# Design review of an antibody Fv against a NifU C-terminal domain protein

The starting design is an antibody Fv that sits on a mostly helical face of its target, the NIF system FeS cluster assembly NifU C-terminal domain-containing protein from Silvanigrellales. The target sequence may represent a single domain. Every structure and binding effect here is computed, not measured.

Target: MQNLEQYNAIKGFIDEKISPGVMAHGGEVNVISLENNILTLELSGSCGSCSIQAYTSESISNYILEEFPELDDVIVTDQ

Starting design: VH: QVQLVQSGAEVKKPGASVKVSCKASGYTFTGDDINWMRQAPGQGLEWMGWIDDDNGETTYADKFQGRVTFTLDTSISTAYMELSRLRSDDTAVYYCARPDPLLFIKASVYWGQGTLVTVSS VL: DVVMTQSPLSLPVTLGQPASISCRSSQSPVSKKRLINLHWYLQKPGQSPQLLIYLVSNRASGVPDRFSGSGSGTDFTLKISRVEAEDVGVYYCMQILRGLRTFGQGTKLEIK

Predicted starting complex, target first:
Amino acid sequence: MQNLEQYNAIKGFIDEKISPGVMAHGGEVNVISLENNILTLELSGSCGSCSIQAYTSESISNYILEEFPELDDVIVTDQ
Amino acid sequence: QVQLVQSGAEVKKPGASVKVSCKASGYTFTGDDINWMRQAPGQGLEWMGWIDDDNGETTYADKFQGRVTFTLDTSISTAYMELSRLRSDDTAVYYCARPDPLLFIKASVYWGQGTLVTVSS
Amino acid sequence: DVVMTQSPLSLPVTLGQPASISCRSSQSPVSKKRLINLHWYLQKPGQSPQLLIYLVSNRASGVPDRFSGSGSGTDFTLKISRVEAEDVGVYYCMQILRGLRTFGQGTKLEIK
Repeated sequence: MQNLEQYNAIKGFIDEKISPGVMAHGGEVNVISLENNILTLELSGSCGSCSIQAYTSESISNYILEEFPELDDVIVTDQ
Repeated sequence: QVQLVQSGAEVKKPGASVKVSCKASGYTFTGDDINWMRQAPGQGLEWMGWIDDDNGETTYADKFQGRVTFTLDTSISTAYMELSRLRSDDTAVYYCARPDPLLFIKASVYWGQGTLVTVSS
Repeated sequence: DVVMTQSPLSLPVTLGQPASISCRSSQSPVSKKRLINLHWYLQKPGQSPQLLIYLVSNRASGVPDRFSGSGSGTDFTLKISRVEAEDVGVYYCMQILRGLRTFGQGTKLEIK
């Protein structure tokens, strides 16, 4: 249940601070899992064809790690 | 266009306080951290701290701890910086700045025009 | 406390010649994703600072490709391949570490 409080805080941050910017790029961000201090996200949407998408994934990962330094990693997958 | 518009120049005496406003203008989503910097005449940039415009949490640089206060009025999209017990070496241009949410970096991208605060006897 | 040291502090350059500005940090701003939270700003005369390079090497929107950034660990470099008159101003490196922002002293670039 400690993981639930952590999950809710991270999900709230993503919904408020990440999701609007992802939607402005034409995408959608979803939380897949939070296990062993590793957060896994999925980025999906219409911008799937360029190096800008790869950079955005790394920036989002870093942005979340700066907000939640207790996480060991943030992994972003494509679908 | 995103703009940060700051209040006008101020002249203060030592020992007084100053409160600088920073209003978001144009199409701007609230939700980004607002940073405050200053620049004394002929000198470099100095970070004073930031305020989280979501929950009001603040971080102050050690140099300003105890003399600076950041506040928000979210109803008018305005942030405030108040610096107390002013002395002559507080004479500077004060800037507010915030990130671009589309870049997903915390480095400031949008800067206000600056507010000159002059502290003299 | 993090200390950022820029070199040189004054940089007179002939138009069309290259320029190089060094920035050294007392503590590395490397994240767990190997992103380096080191940025460069340009403050043109009479203007607010503007973001020039972010995360070591990425040019901000509208920044010409004659600007490039590089570095790792604690040592970072901004290069201008061919200086133009519009490049005049003061260049600052800035890092973010544990939520704290630290600026270098600034490097004043002038045309000689």

Binder residues carry H: for the heavy chain or L: for the light chain, and target residues have no prefix. Numbering runs sequentially along each chain.

In CDR-H3, H:F104 lies among I18, G21, V22, T56, S59 and I60, H:L102 rests on G21, and H:K106 meets Y63 and E67. H:G31 and H:D52 engage K17, while H:D52 and H:D54 sit near the like charges of E67 and E16. CDR-L1 spans residues from E58 to V74, and L:N58 in CDR-L2 rests on Y55. Each variant is made from the running best, and its mutations are kept only if it improves on that design.

1. H:I105T is predicted to produce weaker binding. The CDR-H3 isoleucine only grazes Y63, yet with the smaller, polar threonine the binder cannot be placed reliably. So slight a contact does not explain the loss.

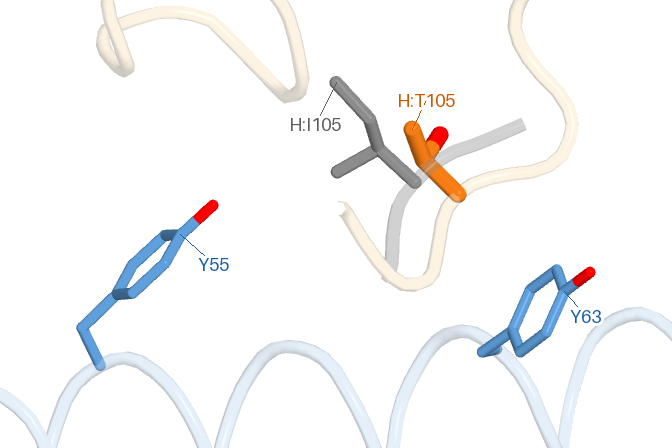
H:I105T with target Y55 and Y63, showing the old side chain in gray, the new one in orange and target residues in blue. These views use one predicted model apiece and draw its polar contacts as dashes; the text follows the consensus of the predictions, so the two can differ.

2. Under L:K33R and L:L35K, the modelled interface becomes neither stronger nor weaker. In CDR-L1, L:R33 keeps L65 but leaves S61, D73 and V74, taking over the hydrogen bonds that L:K32 made to the P69 and L71 backbone. L:K35 lies against E58 and N62 as the leucine did. The pair seems to rearrange contacts without net gain.

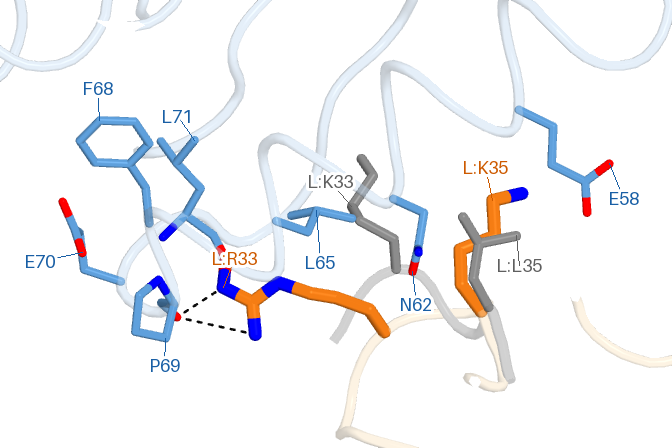
L:K33R and L:L35K with target E58, N62, L65, P69 and L71, the old binder overlaid on the new pose.

3. In this binder, H:D32F with H:L102R boosts predicted binding. The CDR-H1 residue only brushes K17 as either aspartate or phenylalanine. H:R102 trades the leucine's G21 contact for packing against A24 and H25 and a backbone hydrogen bond to H25. That is the visible gain, but this variant does not separate the two mutations. Both are carried forward.

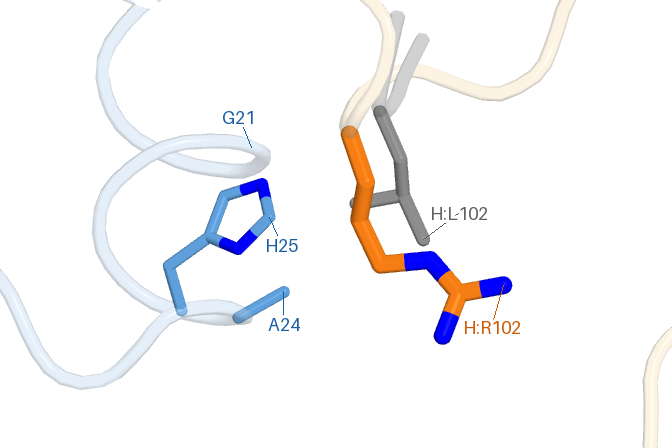
H:L102R with target G21, A24 and H25.

4. As a variant of the running best, L:L35I is expected to bind about equally well. The branched isomer keeps N62 and loses E58, while L:N58 gains packing and a hydrogen bond with Y55. These small changes may offset each other.

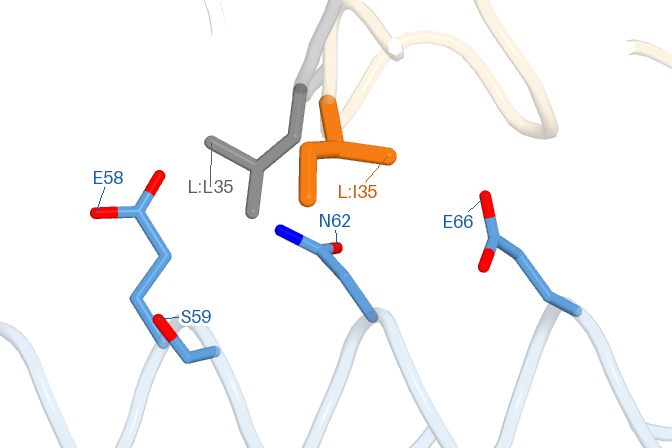
L:L35I with target E58, S59, N62 and E66.

5. Following H:G31W and H:F104P, the binder is predicted to bind far less tightly. No dependable pose emerges. Tryptophan adds bulk where the glycine backbone hydrogen-bonded to K17, and proline removes the ring lodged among I18, V22 and I60 while constraining CDR-H3. Either could be responsible.

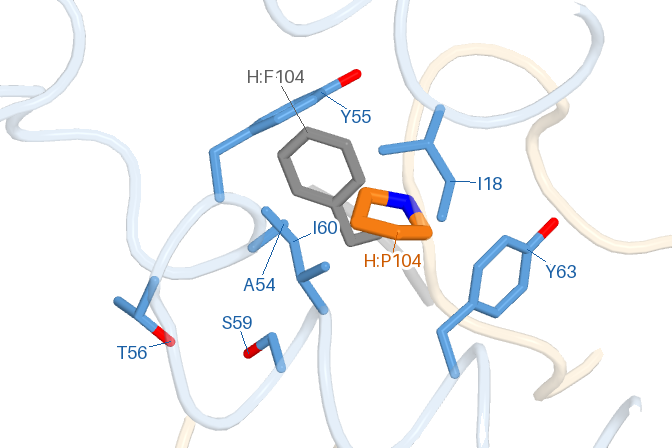
H:F104P with target I18, T56, S59, I60 and Y63.

6. For H:R102G with L:R98G, the computed verdict is that binding is destabilized. H:G102 merely skims H25, without the arginine's packing on A24 and H25 or its hydrogen bond, and L:K33 loses its salt bridge to D73. Neither L:R98 nor L:G98 in CDR-L3 holds a steady contact. The lost packing is a plausible cause, although the pair also removes positive charge from a binder facing an acidic surface.

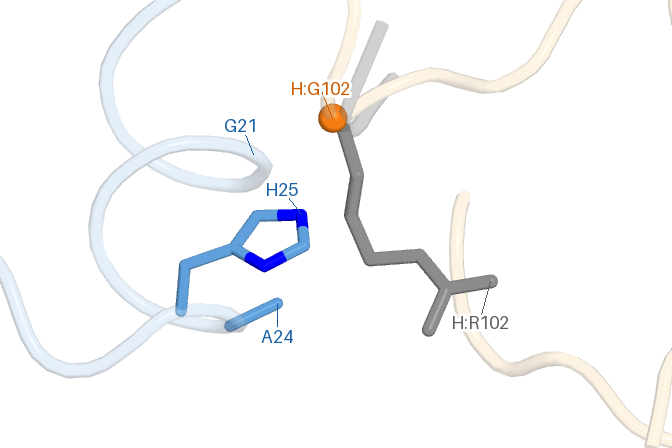
H:R102G with target G21, A24 and H25.

7. What H:F32M produces is essentially unaltered predicted binding. Methionine, like phenylalanine, makes only glancing contact with K17, so there seems little to choose between these hydrophobic side chains.

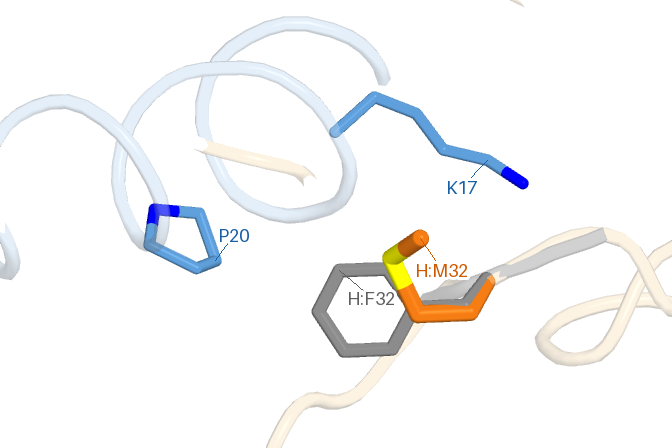
H:F32M with target K17 and P20.

8. Under L:K33I and L:Y54H, the interface is expected to stay about as strong. L:I33 gives up L65, the D73 salt bridge and the V74 hydrogen bond to lie against N62 and E66. In the framework, L:H54 loses the tyrosine's contact with Y55. L:R34 picks up the bridge to D73, which may compensate.

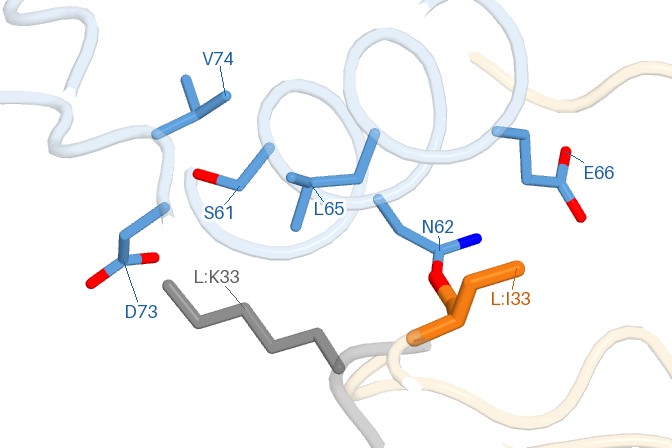
L:K33I with target N62, L65, E66, D73 and V74.

9. In this binder, H:R102N with H:F104Y sharply reduces predicted binding. The complex has no trustworthy pose, so the new contacts are unknown. Asparagine is much shorter than the arginine that covered A24 and H25, and tyrosine brings a hydroxyl to the largely nonpolar site around I18, V22 and I60. Burying it could be costly, but neither mutation is isolated.

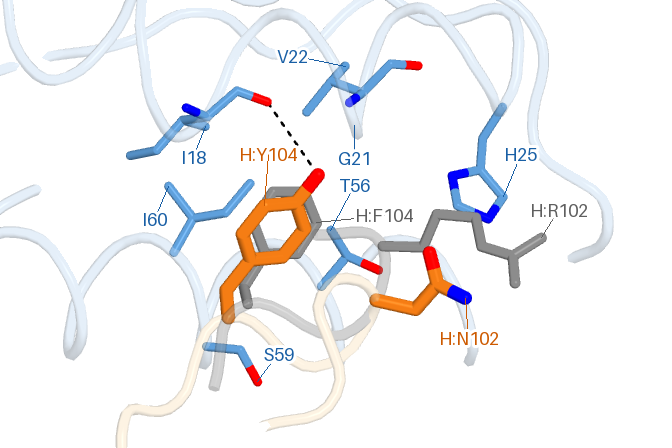
H:F104Y and H:R102N with target I18, G21, V22, H25 and I60.

10. As a variant of the running best, H:K106R is a stronger predicted binder. The lysine at this stage only lies against Y63. Arginine keeps that packing, hydrogen-bonds to the Y63 backbone and forms salt bridges with E66 and E67, while L:N58 gains contact with Y55. The broad guanidinium group probably suits this acidic patch because it can serve several acceptors at once. The mutation is carried forward.

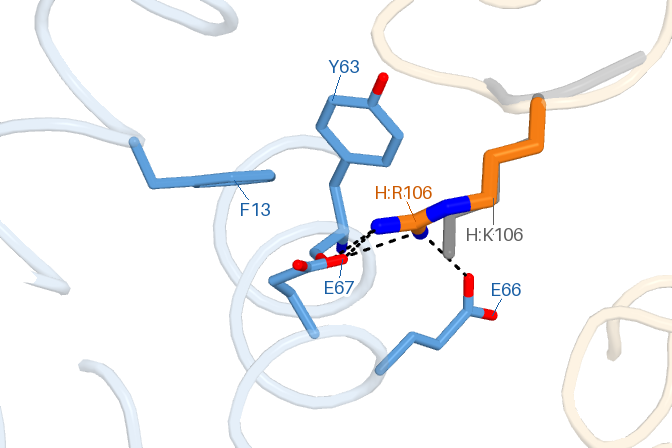
H:K106R with target F13, Y63, E66 and E67.

11. Following H:R102P, the binder is expected to hold the target less tightly. Proline retains the packing on A24 and H25 and the backbone hydrogen bond, and L:K33 even gains a hydrogen bond to the V74 backbone. The contacts do not account for the loss, though lost charge or a stiffer loop might.

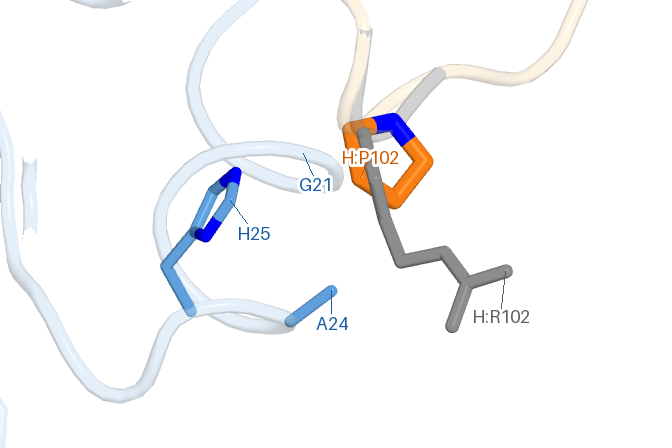
H:R102P with target G21, A24 and H25.

12. For H:R106P, the computed verdict is a large destabilization of binding. Proline still touches Y63, but the hydrogen bond and the salt bridges to E66 and E67 disappear, and L:N58 leaves Y55. Packing alone appears insufficient here, and proline may also distort CDR-H3.

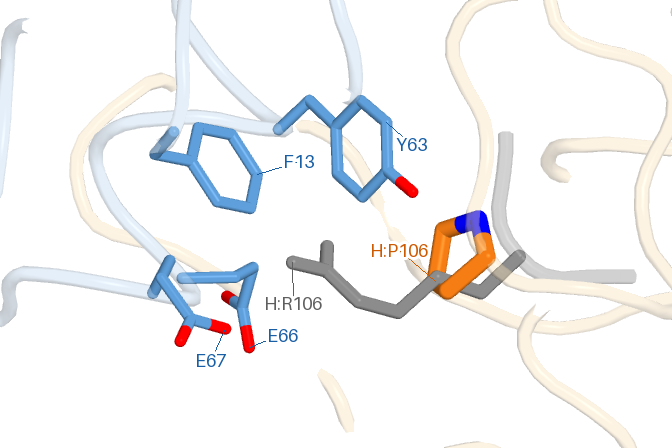
H:R106P with target F13, Y63, E66 and E67.

13. Together, H:L103E and L:L35K produce far weaker predicted binding. In CDR-H3, H:L103 grazes Y55 and S59, and the glutamate grazes only S59. L:K35 keeps its packing and adds an E58 salt bridge and a backbone hydrogen bond to N62. However, L:S31 and L:K32 lose hydrogen bonds to N62 and L71 respectively, and H:F32 loses packing on K17. Since variant 2 tolerates L:L35K, a new carboxylate facing an acidic helix is the likelier problem, though it is not tested alone.

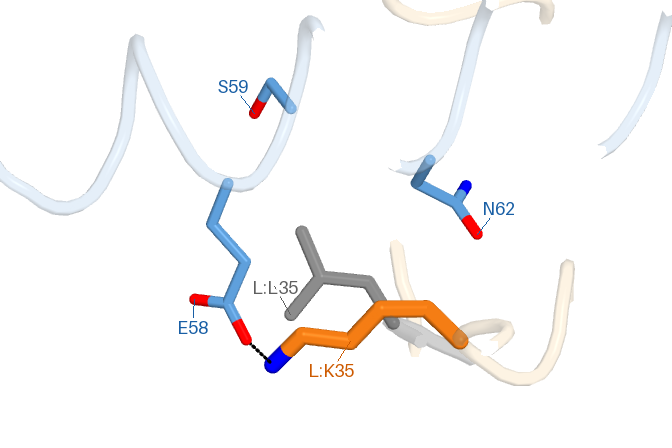
L:L35K with target E58, S59 and N62.

14. Under L:K33R, the modelled interface keeps about the same strength. The lysine now scarcely reaches D73, whereas arginine forms a salt bridge with it and lies along S61, N62 and L65. The added contacts bring no clear benefit, perhaps because ordering a long, flexible side chain has its own cost.

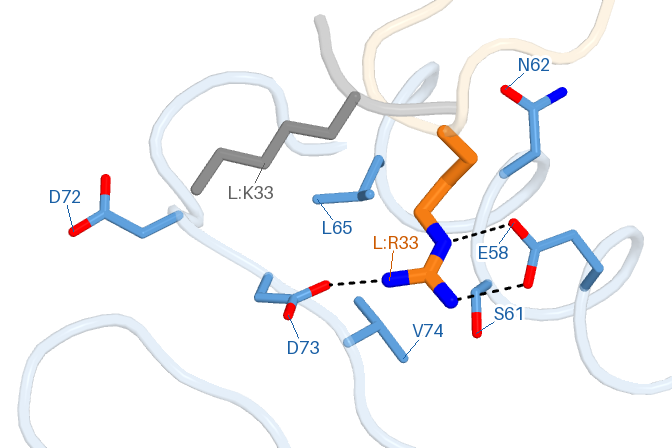
L:K33R with target S61, N62, L65 and D73.

15. In this binder, H:R102L with L:K33N reduces predicted binding. The restored leucine keeps the backbone hydrogen bond to H25 but shifts its packing from A24 and H25 to G21. L:N33 loses the faint D73 contact, and H:F32 loses packing on K17. Other replacements of L:K33 are tolerated, which suggests that losing H:R102 matters more.

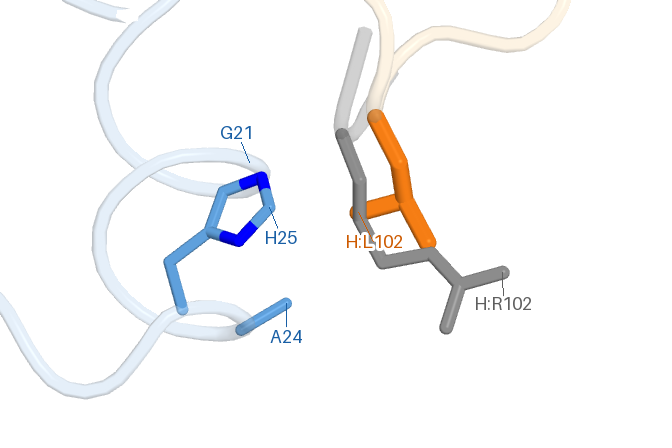
H:R102L with target G21, A24 and H25.

16. As a variant of the running best, H:R106H with L:R34S is a far weaker predicted binder. Histidine still rests on Y63, but offers just a hydrogen bond to E66 in place of the salt bridges and the bond to the Y63 backbone. In CDR-L1, L:S34 loses the arginine's links to D73 and the V74 backbone. Both mutations remove a positive partner for target carboxylates, and both may contribute.

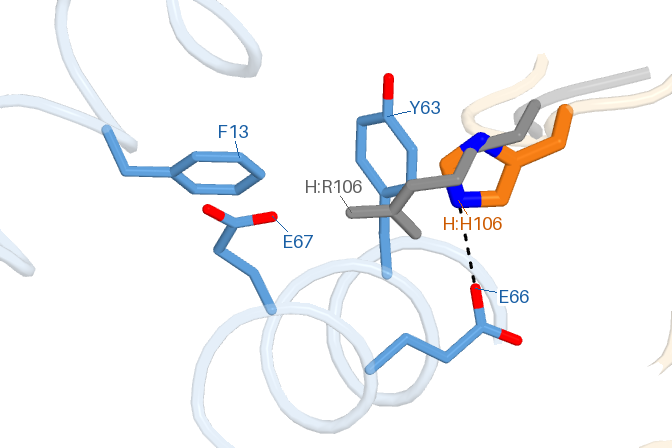
H:R106H with target F13, Y63, E66 and E67.

17. Following H:I105T and L:R101Q, the binder is predicted to bind more tightly. H:T105 only brushes Y63, as the isoleucine did, and the CDR-L3 residue has no lasting contact before or after. Elsewhere, H:D54 gains a salt bridge to K17 and H:F104 reaches Y63, while H:G31 and H:F32 release K17 and H:R106 loses its bridge to E66. The benefit seems indirect. Given variant 1, it may come from L:R101Q, the combination or the changed background. Both mutations are carried forward.

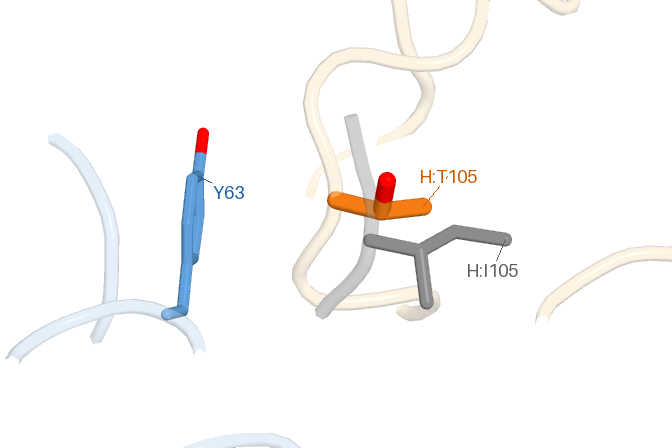
H:I105T with target Y63.

18. For H:D54E with H:L103R, the computed verdict is strongly destabilized binding. In CDR-H2, the longer H:E54 loses the K17 salt bridge and the packing on E16 but stays near that residue's negative charge, which H:D52 now also approaches. H:R103 loses the leucine's light touch on S59. Repulsion from E16 and a charge replacing H:L103 are both plausible causes.

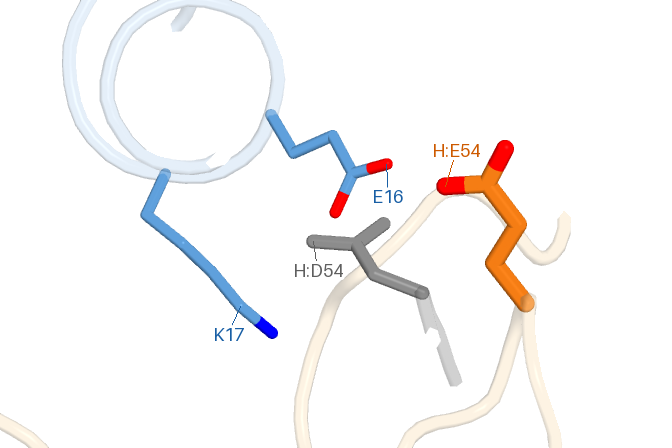
H:D54E with target E16 and K17.

The best design overall is variant 17, which carries H:D32F, H:L102R, H:I105T, H:K106R and L:R101Q. It is predicted to bind far better than the starting design, and its interface is modelled with confidence.

Final design: VH: QVQLVQSGAEVKKPGASVKVSCKASGYTFTGFDINWMRQAPGQGLEWMGWIDDDNGETTYADKFQGRVTFTLDTSISTAYMELSRLRSDDTAVYYCARPDPRLFTRASVYWGQGTLVTVSS VL: DVVMTQSPLSLPVTLGQPASISCRSSQSPVSKKRLINLHWYLQKPGQSPQLLIYLVSNRASGVPDRFSGSGSGTDFTLKISRVEAEDVGVYYCMQILRGLQTFGQGTKLEIK

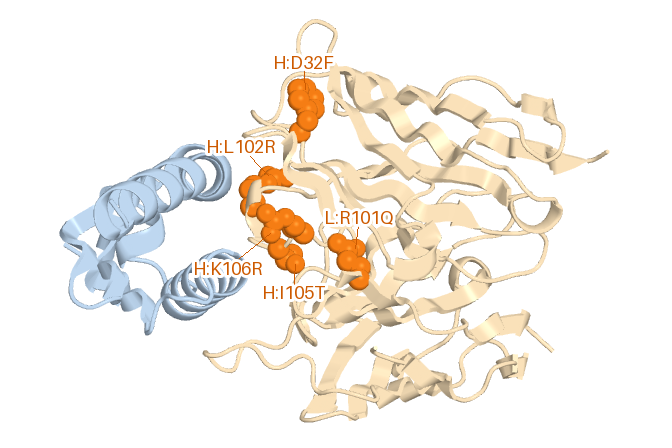
The whole final complex, with the target in pale blue, the binder in pale orange and side chains that differ from the start as orange spheres.

The predictions favor an interface built around CDR-H3, with a phenylalanine between two arginines. H:F104 occupies the largely nonpolar site around I18, V22 and I60, H:R102 covers A24 and H25, and H:R106 lies on Y63 while pairing with E67. Single mutations support both arginines, whereas H:F104 is replaced only in paired variants. Around this core, the aspartates H:D33, H:D52 and H:D54 pair with K17. The light chain adds hydrogen bonds from L:K32 to the P69 and L71 backbone and from L:N37 to E66, and gathers L:Y54, L:L55 and L:N58 around Y55.

The predictions leave room for methionine at H:F32, arginine or isoleucine at L:K33, and isoleucine at L:L35. They disfavor proline in place of either CDR-H3 arginine. On the less certain evidence of paired mutations, they also argue against replacing H:F104, putting either charge at H:L103, adding bulk at H:G31, removing the charge of L:R34 and lengthening H:D54 beside E16.